# Supplementary Note: Variants of a 94-Residue Minibinder Against the Resolvase RuvC

The most distinctive feature of this site was an exposed phenylalanine, a flat, greasy ring on a helix otherwise rich in charge. It belonged to the Holliday junction resolvase RuvC, from a bacterium of the candidate phyla; RuvC enzymes cut the four-way DNA junctions formed during recombination. All structures and effects described here came from a structure prediction model, and no experiment has confirmed them.

Target sequence: MKIYIDQSSKIEYTSKHTVIAYANSKQKAILIEAREKQKVEKMFREAKKPYIFRYKTLAILIYLLIKNDLPKISSIIIDKEYIGKEPLIKDFLIQIIRKKTNSKITQDDISFQLIGKHNKAHEVAINVFRKKTSANKIITAEDVAPFVV

Starting binder sequence: MKKYKITPAQRELALLMAENNLEWIAELREDLEEYREKLKEGKNKKEVEEKIKQLEEWIRESEERQERIRKLIAGGEYETKEEFERQLMRLRRQ

That phenylalanine was the target's F92. Beside it lay D91, an acid, and Q95, R98 and K99, further along the chain. P87 and L88 added a greasy patch, and K49 another positive charge.

The starting binder met this surface mainly with two helices. On helix 1, L13 and M17 packed against P87, L16 against L88, and N20 against F92 while hydrogen bonding to Q95. W24 lay over Q95, R98 and K99, while E23 and D31 formed salt bridges with K49 and K99. On helix 2, W58 packed on R98, E61 paired with R98, and R65 paired with D91. R92, on helix 3, packed on P87. This design was the first baseline.

## 1. I6F + W24F

The first variant changed two binder residues. I6, in a loop, had no steady target contact; W24, on helix 1, packed on the target's Q95, R98 and K99. Computed binding stayed about level, so the baseline was kept. F24 still covered all three residues, while F6 touched nothing steadily. The binder's R92 lost its packing on P87. A smaller aromatic ring probably preserved enough of the flat contact at position 24.

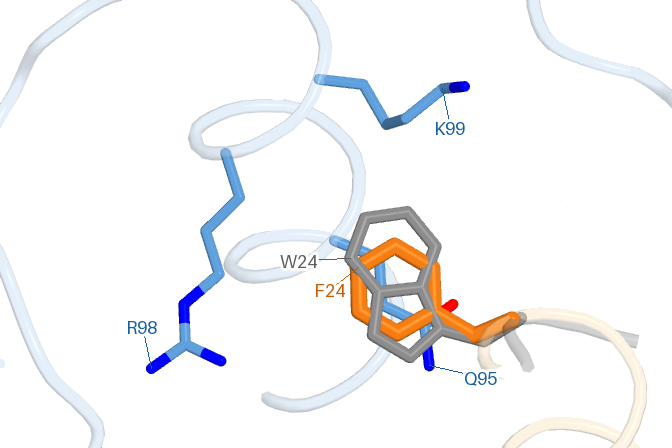
Close-up of W24F, with the old side chain in gray, the new one in orange and target residues Q95, R98 and K99 in blue. Each close-up shows one of several predicted models, with close polar atoms joined by dashes; the discussion ignores those that don't recur across predictions.

## 2. E27L + R65E

Here E27, on helix 1, had only grazed the target's K99 and V149, whereas R65, on helix 2, held a salt bridge with D91. The variant was predicted to bind worse, and the baseline stood. Neither new residue made a steady contact. The likely reason was charge: E65 placed an acid near the acidic D91, although the loss of E27 may have contributed.

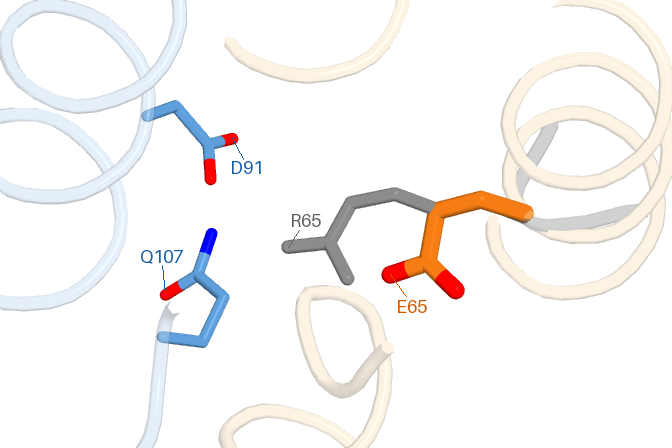
Close-up of R65E near target residues D91 and Q107.

## 3. L16N + M17R

Both mutations fell on helix 1, where L16 packed on the target's L88 and M17 on P87. Computed binding was essentially unchanged, and neither mutation was carried forward. N16 still packed on L88. R17 covered P87 and L88 and formed a salt bridge with D91, but the binder's R65 lost its own bridge to that acid. The binder's Q94 also gained a hydrogen bond from its backbone to Q107. One ionic contact had apparently replaced another, which may be why little changed.

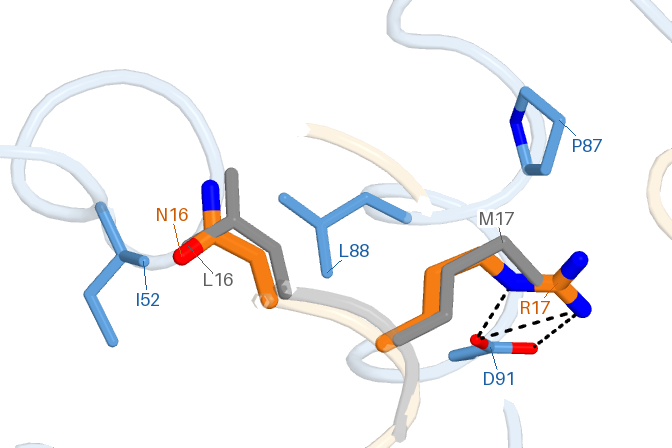
Close-up of L16N and M17R near target residues I52, P87, L88 and D91.

## 4. N20Q + E61W

N20, on helix 1, packed on F92 and hydrogen bonded to Q95; E61, on helix 2, formed a salt bridge with R98. With both replaced, computed binding went down sharply, and the baseline was retained. Q20 kept the F92 contact but not the hydrogen bond, and W61 only brushed R98. The binder also shifted on the target: L16 reached I52 and M89 reached P87, while W24 left R98 and R92 left P87. Losing two polar contacts probably hurt, but the pair could not show which mutation mattered more.

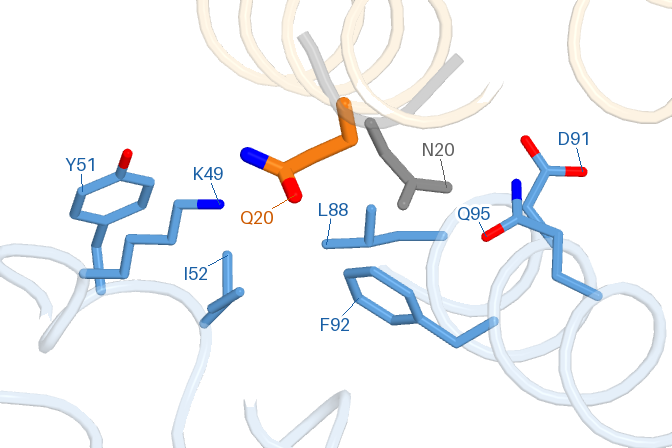
Close-up of N20Q near target residues K49, Y51, I52, L88, D91, F92 and Q95.

## 5. W58Y + E61Y

This variant placed two tyrosines on helix 2, replacing W58, which packed on the target's R98, and E61, which paired with the same arginine. It was expected to reduce affinity, and the baseline remained in place. Y58 still packed on R98, but Y61 had no salt bridge and merely skimmed Q107. A neutral ring could not replace the acid's charge, a plausible cause of the loss, though the smaller ring at position 58 may have added to it.

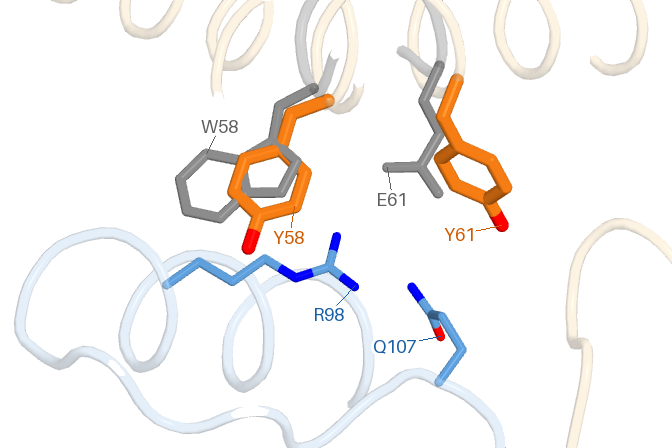
Close-up of W58Y and E61Y near target residues R98 and Q107.

## 6. R65K + R93K

Both mutations swapped one positively charged residue for another. R65, on helix 2, bridged to the target's D91; R93, in a loop, barely met D108. Computed binding went up, so both mutations entered the new baseline. K65 kept the salt bridge with D91, while K93 made no steady contact. The backbone of Q94 gained a hydrogen bond to Q107. Retained charge explained why position 65 tolerated the change, but the contacts did not clearly account for the improvement.

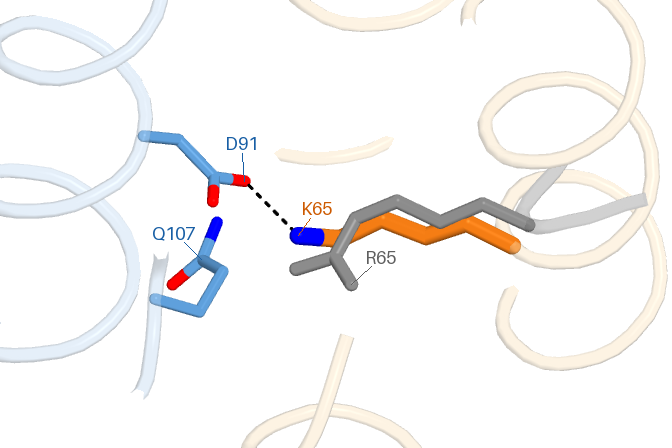
Close-up of R65K near target residues D91 and Q107.

## 7. W58K + K65Y

Against the new baseline, the next variant altered W58, packed on the target's R98, and K65, paired with D91; both sat on helix 2. It was predicted to bind far worse, and the baseline held. K58 just touched R98. Y65 packed on D91 and hydrogen bonded to it, but without a salt bridge. Elsewhere, the binder's L13 reached the target's L88, W24 regained K99 and the binder's L88 met P87, while R92 lost P87 and Q94 lost its backbone bond to Q107. A likely problem was K58, a positive charge facing the positive R98 in place of a broad ring.

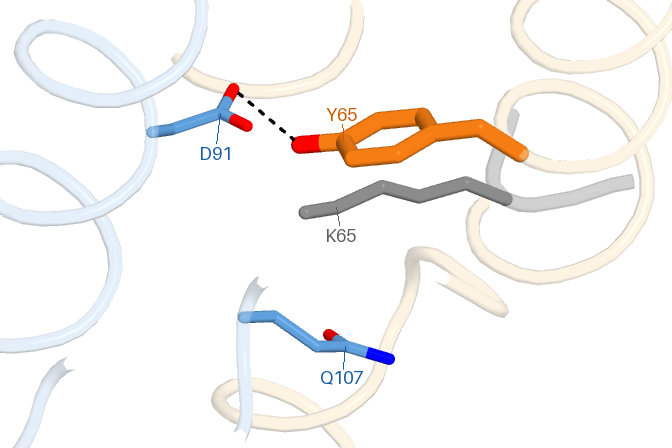
Close-up of K65Y near target residues D91 and Q107.

## 8. M17Y + W58Q

M17, on helix 1, now packed on both P87 and L88 of the target, and W58, on helix 2, on R98. Replacing them was expected to reduce affinity greatly, and the baseline did not change. The model could not place this complex with confidence, so the new contacts cannot be described. Q58 lacked tryptophan's aromatic surface, which may have weakened the hold on R98, but the effect of Y17 could not be separated.

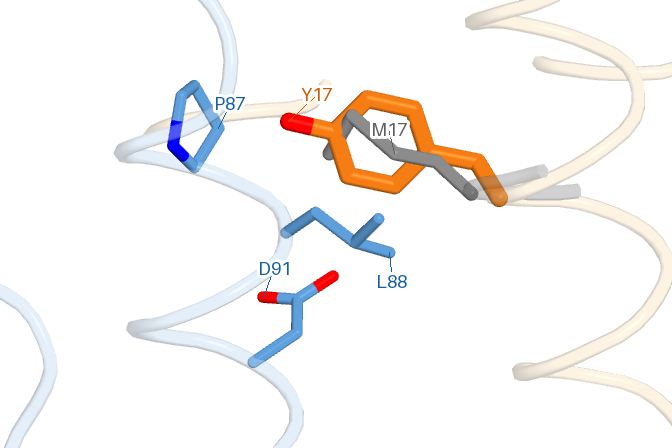
Close-up of M17Y near target residues P87, L88 and D91.

## 9. Q54E + E61Y

Both residues lay on helix 2. Q54 had no steady target contact, whereas E61 held its salt bridge with R98. Computed binding went down, and neither mutation was kept. E54 also made no steady contact, and Y61 again only grazed Q107. With position 54 silent before and after, the lost charge pairing at position 61 was the likelier cause, though not a proven one.

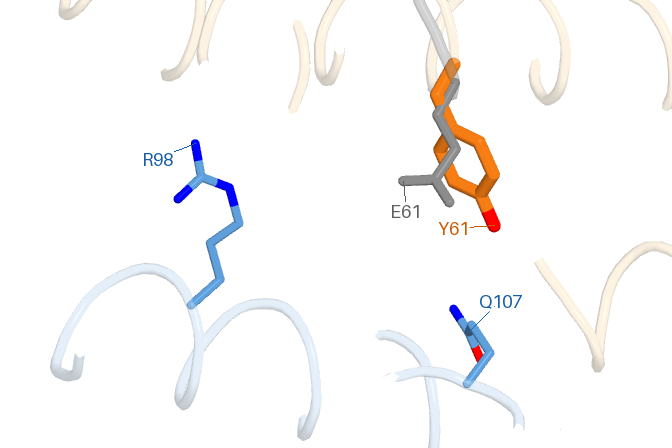
Close-up of E61Y near target residues R98 and Q107.

## 10. N20Q + E61A

N20 again offered packing on the target's F92 and a hydrogen bond to Q95, and E61 its salt bridge with R98. The variant was predicted to bind far worse, leaving the baseline as it was. Q20 packed on F92 without the hydrogen bond, and A61 touched nothing steadily. W24 gained packing on K99, evidently without making up the difference. Alanine has neither the charge nor the reach to pair with R98, but the share owed to N20Q remained unknown.

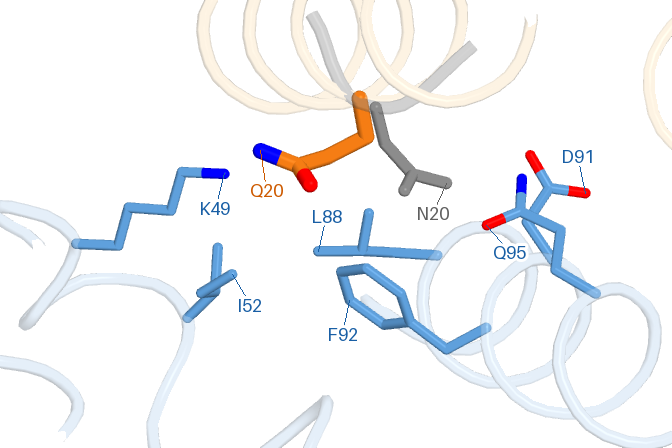
Close-up of N20Q near target residues K49, I52, L88, D91, F92 and Q95.

## 11. E61N + K65D

This pair removed both charged partners on helix 2: E61, bridged to the target's R98, and K65, bridged to D91. A large drop in computed binding followed, and the baseline stayed. Neither N61 nor D65 made a steady contact. W24 packed on K99, the binder's L88 on P87 and M89 on E86, but R92 lost P87 and Q94 its backbone bond to Q107. N61 carried no charge to offer R98, and D65 probably repelled D91.

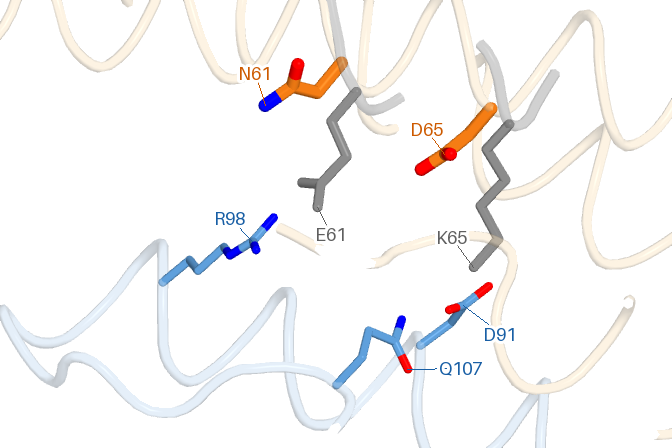
Close-up of E61N and K65D near target residues D91, R98 and Q107.

## 12. L16V + Q54R

L16, on helix 1, packed on the target's L88; Q54, on helix 2, had no steady contact. Predicted binding barely moved, and the baseline was kept. V16 packed on Y51 as well as L88, R54 lightly touched N102, and L13 gained the target's L88. The backbone of Q94 gave up its bond to Q107. Valine is smaller but still greasy, which probably let it serve at position 16.

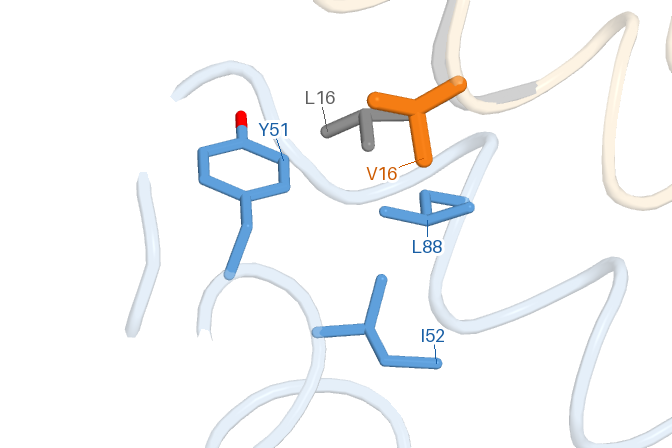
Close-up of L16V near target residues Y51, I52 and L88.

## 13. K51R + K65F

K51 had no steady target contact, and K65 held the salt bridge with D91; both were on helix 2. The variant was expected to bind worse, so neither mutation was adopted. R51 brushed R98, and F65 only skimmed D91. W24 gained K99, but the backbone bond from Q94 to Q107 disappeared. Phenylalanine has no charge to offer an acid, the probable weakness here, though K51R was not tested apart from it.

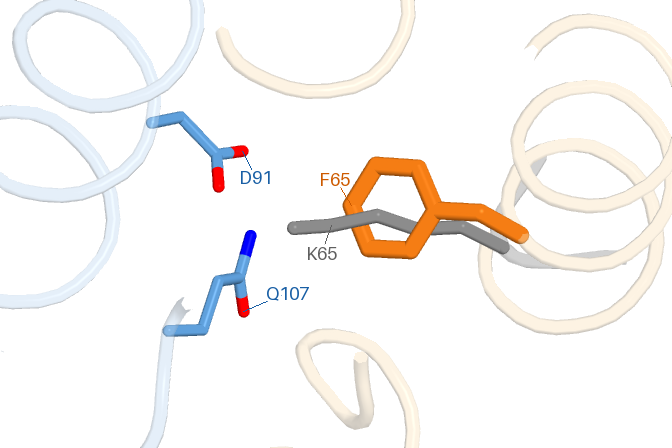
Close-up of K65F near target residues D91 and Q107.

## 14. K51R + R92F

K51, on helix 2, was again without a steady contact, while R92, on helix 3, packed on the target's P87. This variant was predicted to bind better, and both mutations joined the baseline. R51 lightly touched R98, and F92 of the binder kept the packing on P87. Q94 exchanged its backbone bond to Q107 for a hydrogen bond to K80 and packing on E86. An aromatic ring suits a proline surface, a plausible source of the gain, but the two mutations were never separated.

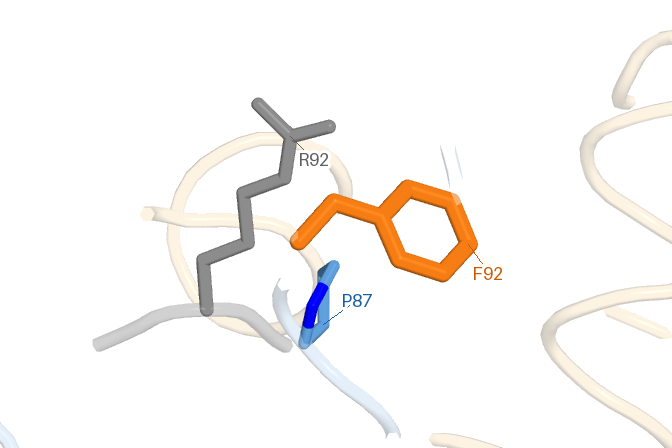
Close-up of R92F near target residue P87.

## 15. W24S + K93Y

W24, on helix 1, packed on the target's Q95, R98 and K99, while K93, in a loop, grazed K90 and D108. Computed binding went down, and the baseline survived. S24 reached only Q95, and Y93 made no steady contact. L13 lost K85, and Q94 lost both K80 and E86. Serine is probably too small to cover the ground tryptophan did, though K93Y may have played a part.

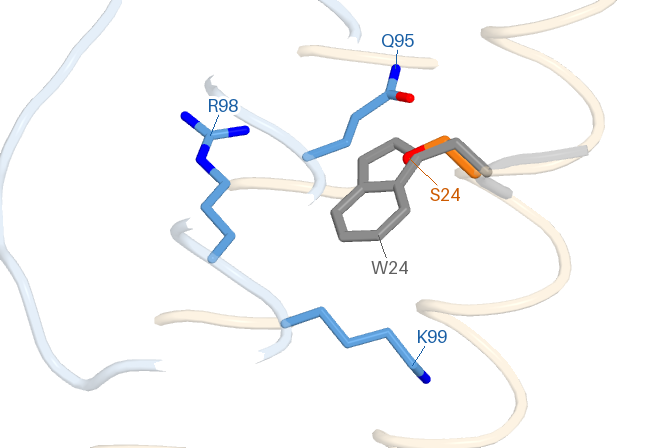
Close-up of W24S near target residues Q95, R98 and K99.

## 16. L13N + W24F

On helix 1, L13 packed on the target's K85 and P87, and W24 on Q95, R98 and K99. The double variant was expected to reduce affinity, and the baseline was retained. The side chain of N13 hydrogen bonded to the backbone of G84 and to K85, and packed on K85, but left P87. F24 kept Q95 and K99 and lost R98. Polar asparagine probably suited greasy P87 poorly, although the reduced contact at position 24 may also have counted.

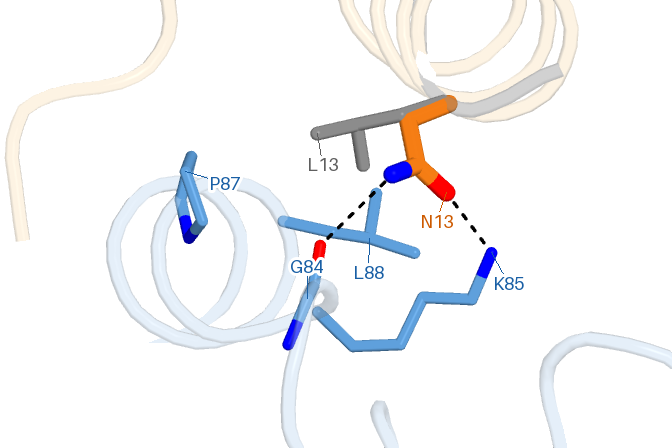
Close-up of L13N near target residues G84, K85, P87 and L88.

## 17. L16S + W24M

L16 now packed on the target's Y51 and L88, and W24 still spanned Q95, R98 and K99. Changing both was predicted to make binding far worse, and neither mutation was accepted. The model gave no reliable placement, so the new contacts remained unknown. Small, polar serine and non-aromatic methionine each removed something the old residues had supplied, but their effects could not be told apart.

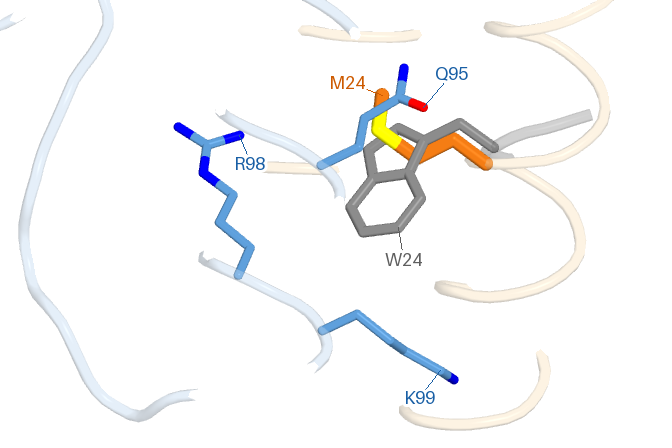
Close-up of W24M near target residues Q95, R98 and K99.

## Final design and what the target wants

The best design overall was the baseline set by K51R + R92F, which also carried R65K and R93K. It was predicted to bind better than the starting design, with a confidently modelled interface.

Final binder sequence: MKKYKITPAQRELALLMAENNLEWIAELREDLEEYREKLKEGKNKKEVEERIKQLEEWIRESEEKQERIRKLIAGGEYETKEEFERQLMRLFKQ

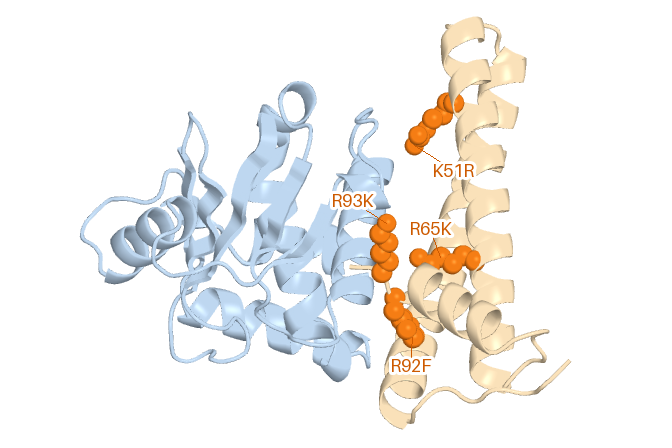
The whole final complex, with the target in pale blue, the binder in pale orange and the side chains that differ from the start as orange spheres.

For this target, the predictions favor matching charges on helix 2. Position 65 needs a positive side chain facing D91: arginine and lysine both served, while acids and neutral rings there accompanied losses. Position 61 favors glutamate facing R98; every replacement tried came with a loss, though always beside another mutation.

Broad aromatic surface is favored near R98. Tryptophan at position 58 was never bettered, and lysine or glutamine there accompanied large losses. At position 24, tryptophan is the safest choice: phenylalanine was neutral in one pair and part of a loss in another, while serine and methionine appeared only in losing pairs.

Around P87, the predictions favor greasy side chains at position 13 and an aromatic one at position 92, both with the doubt that comes from paired mutations. Position 16 is more forgiving, since asparagine and valine changed little. At position 17, arginine was tolerated, while tyrosine appeared in a pair that did far worse. At position 20, asparagine served both F92 and Q95; glutamine lost the hydrogen bond, but was tested only alongside changes at position 61.

The main things to avoid are an acid facing D91, the loss of the acid facing R98, and small or polar replacements for the tryptophans.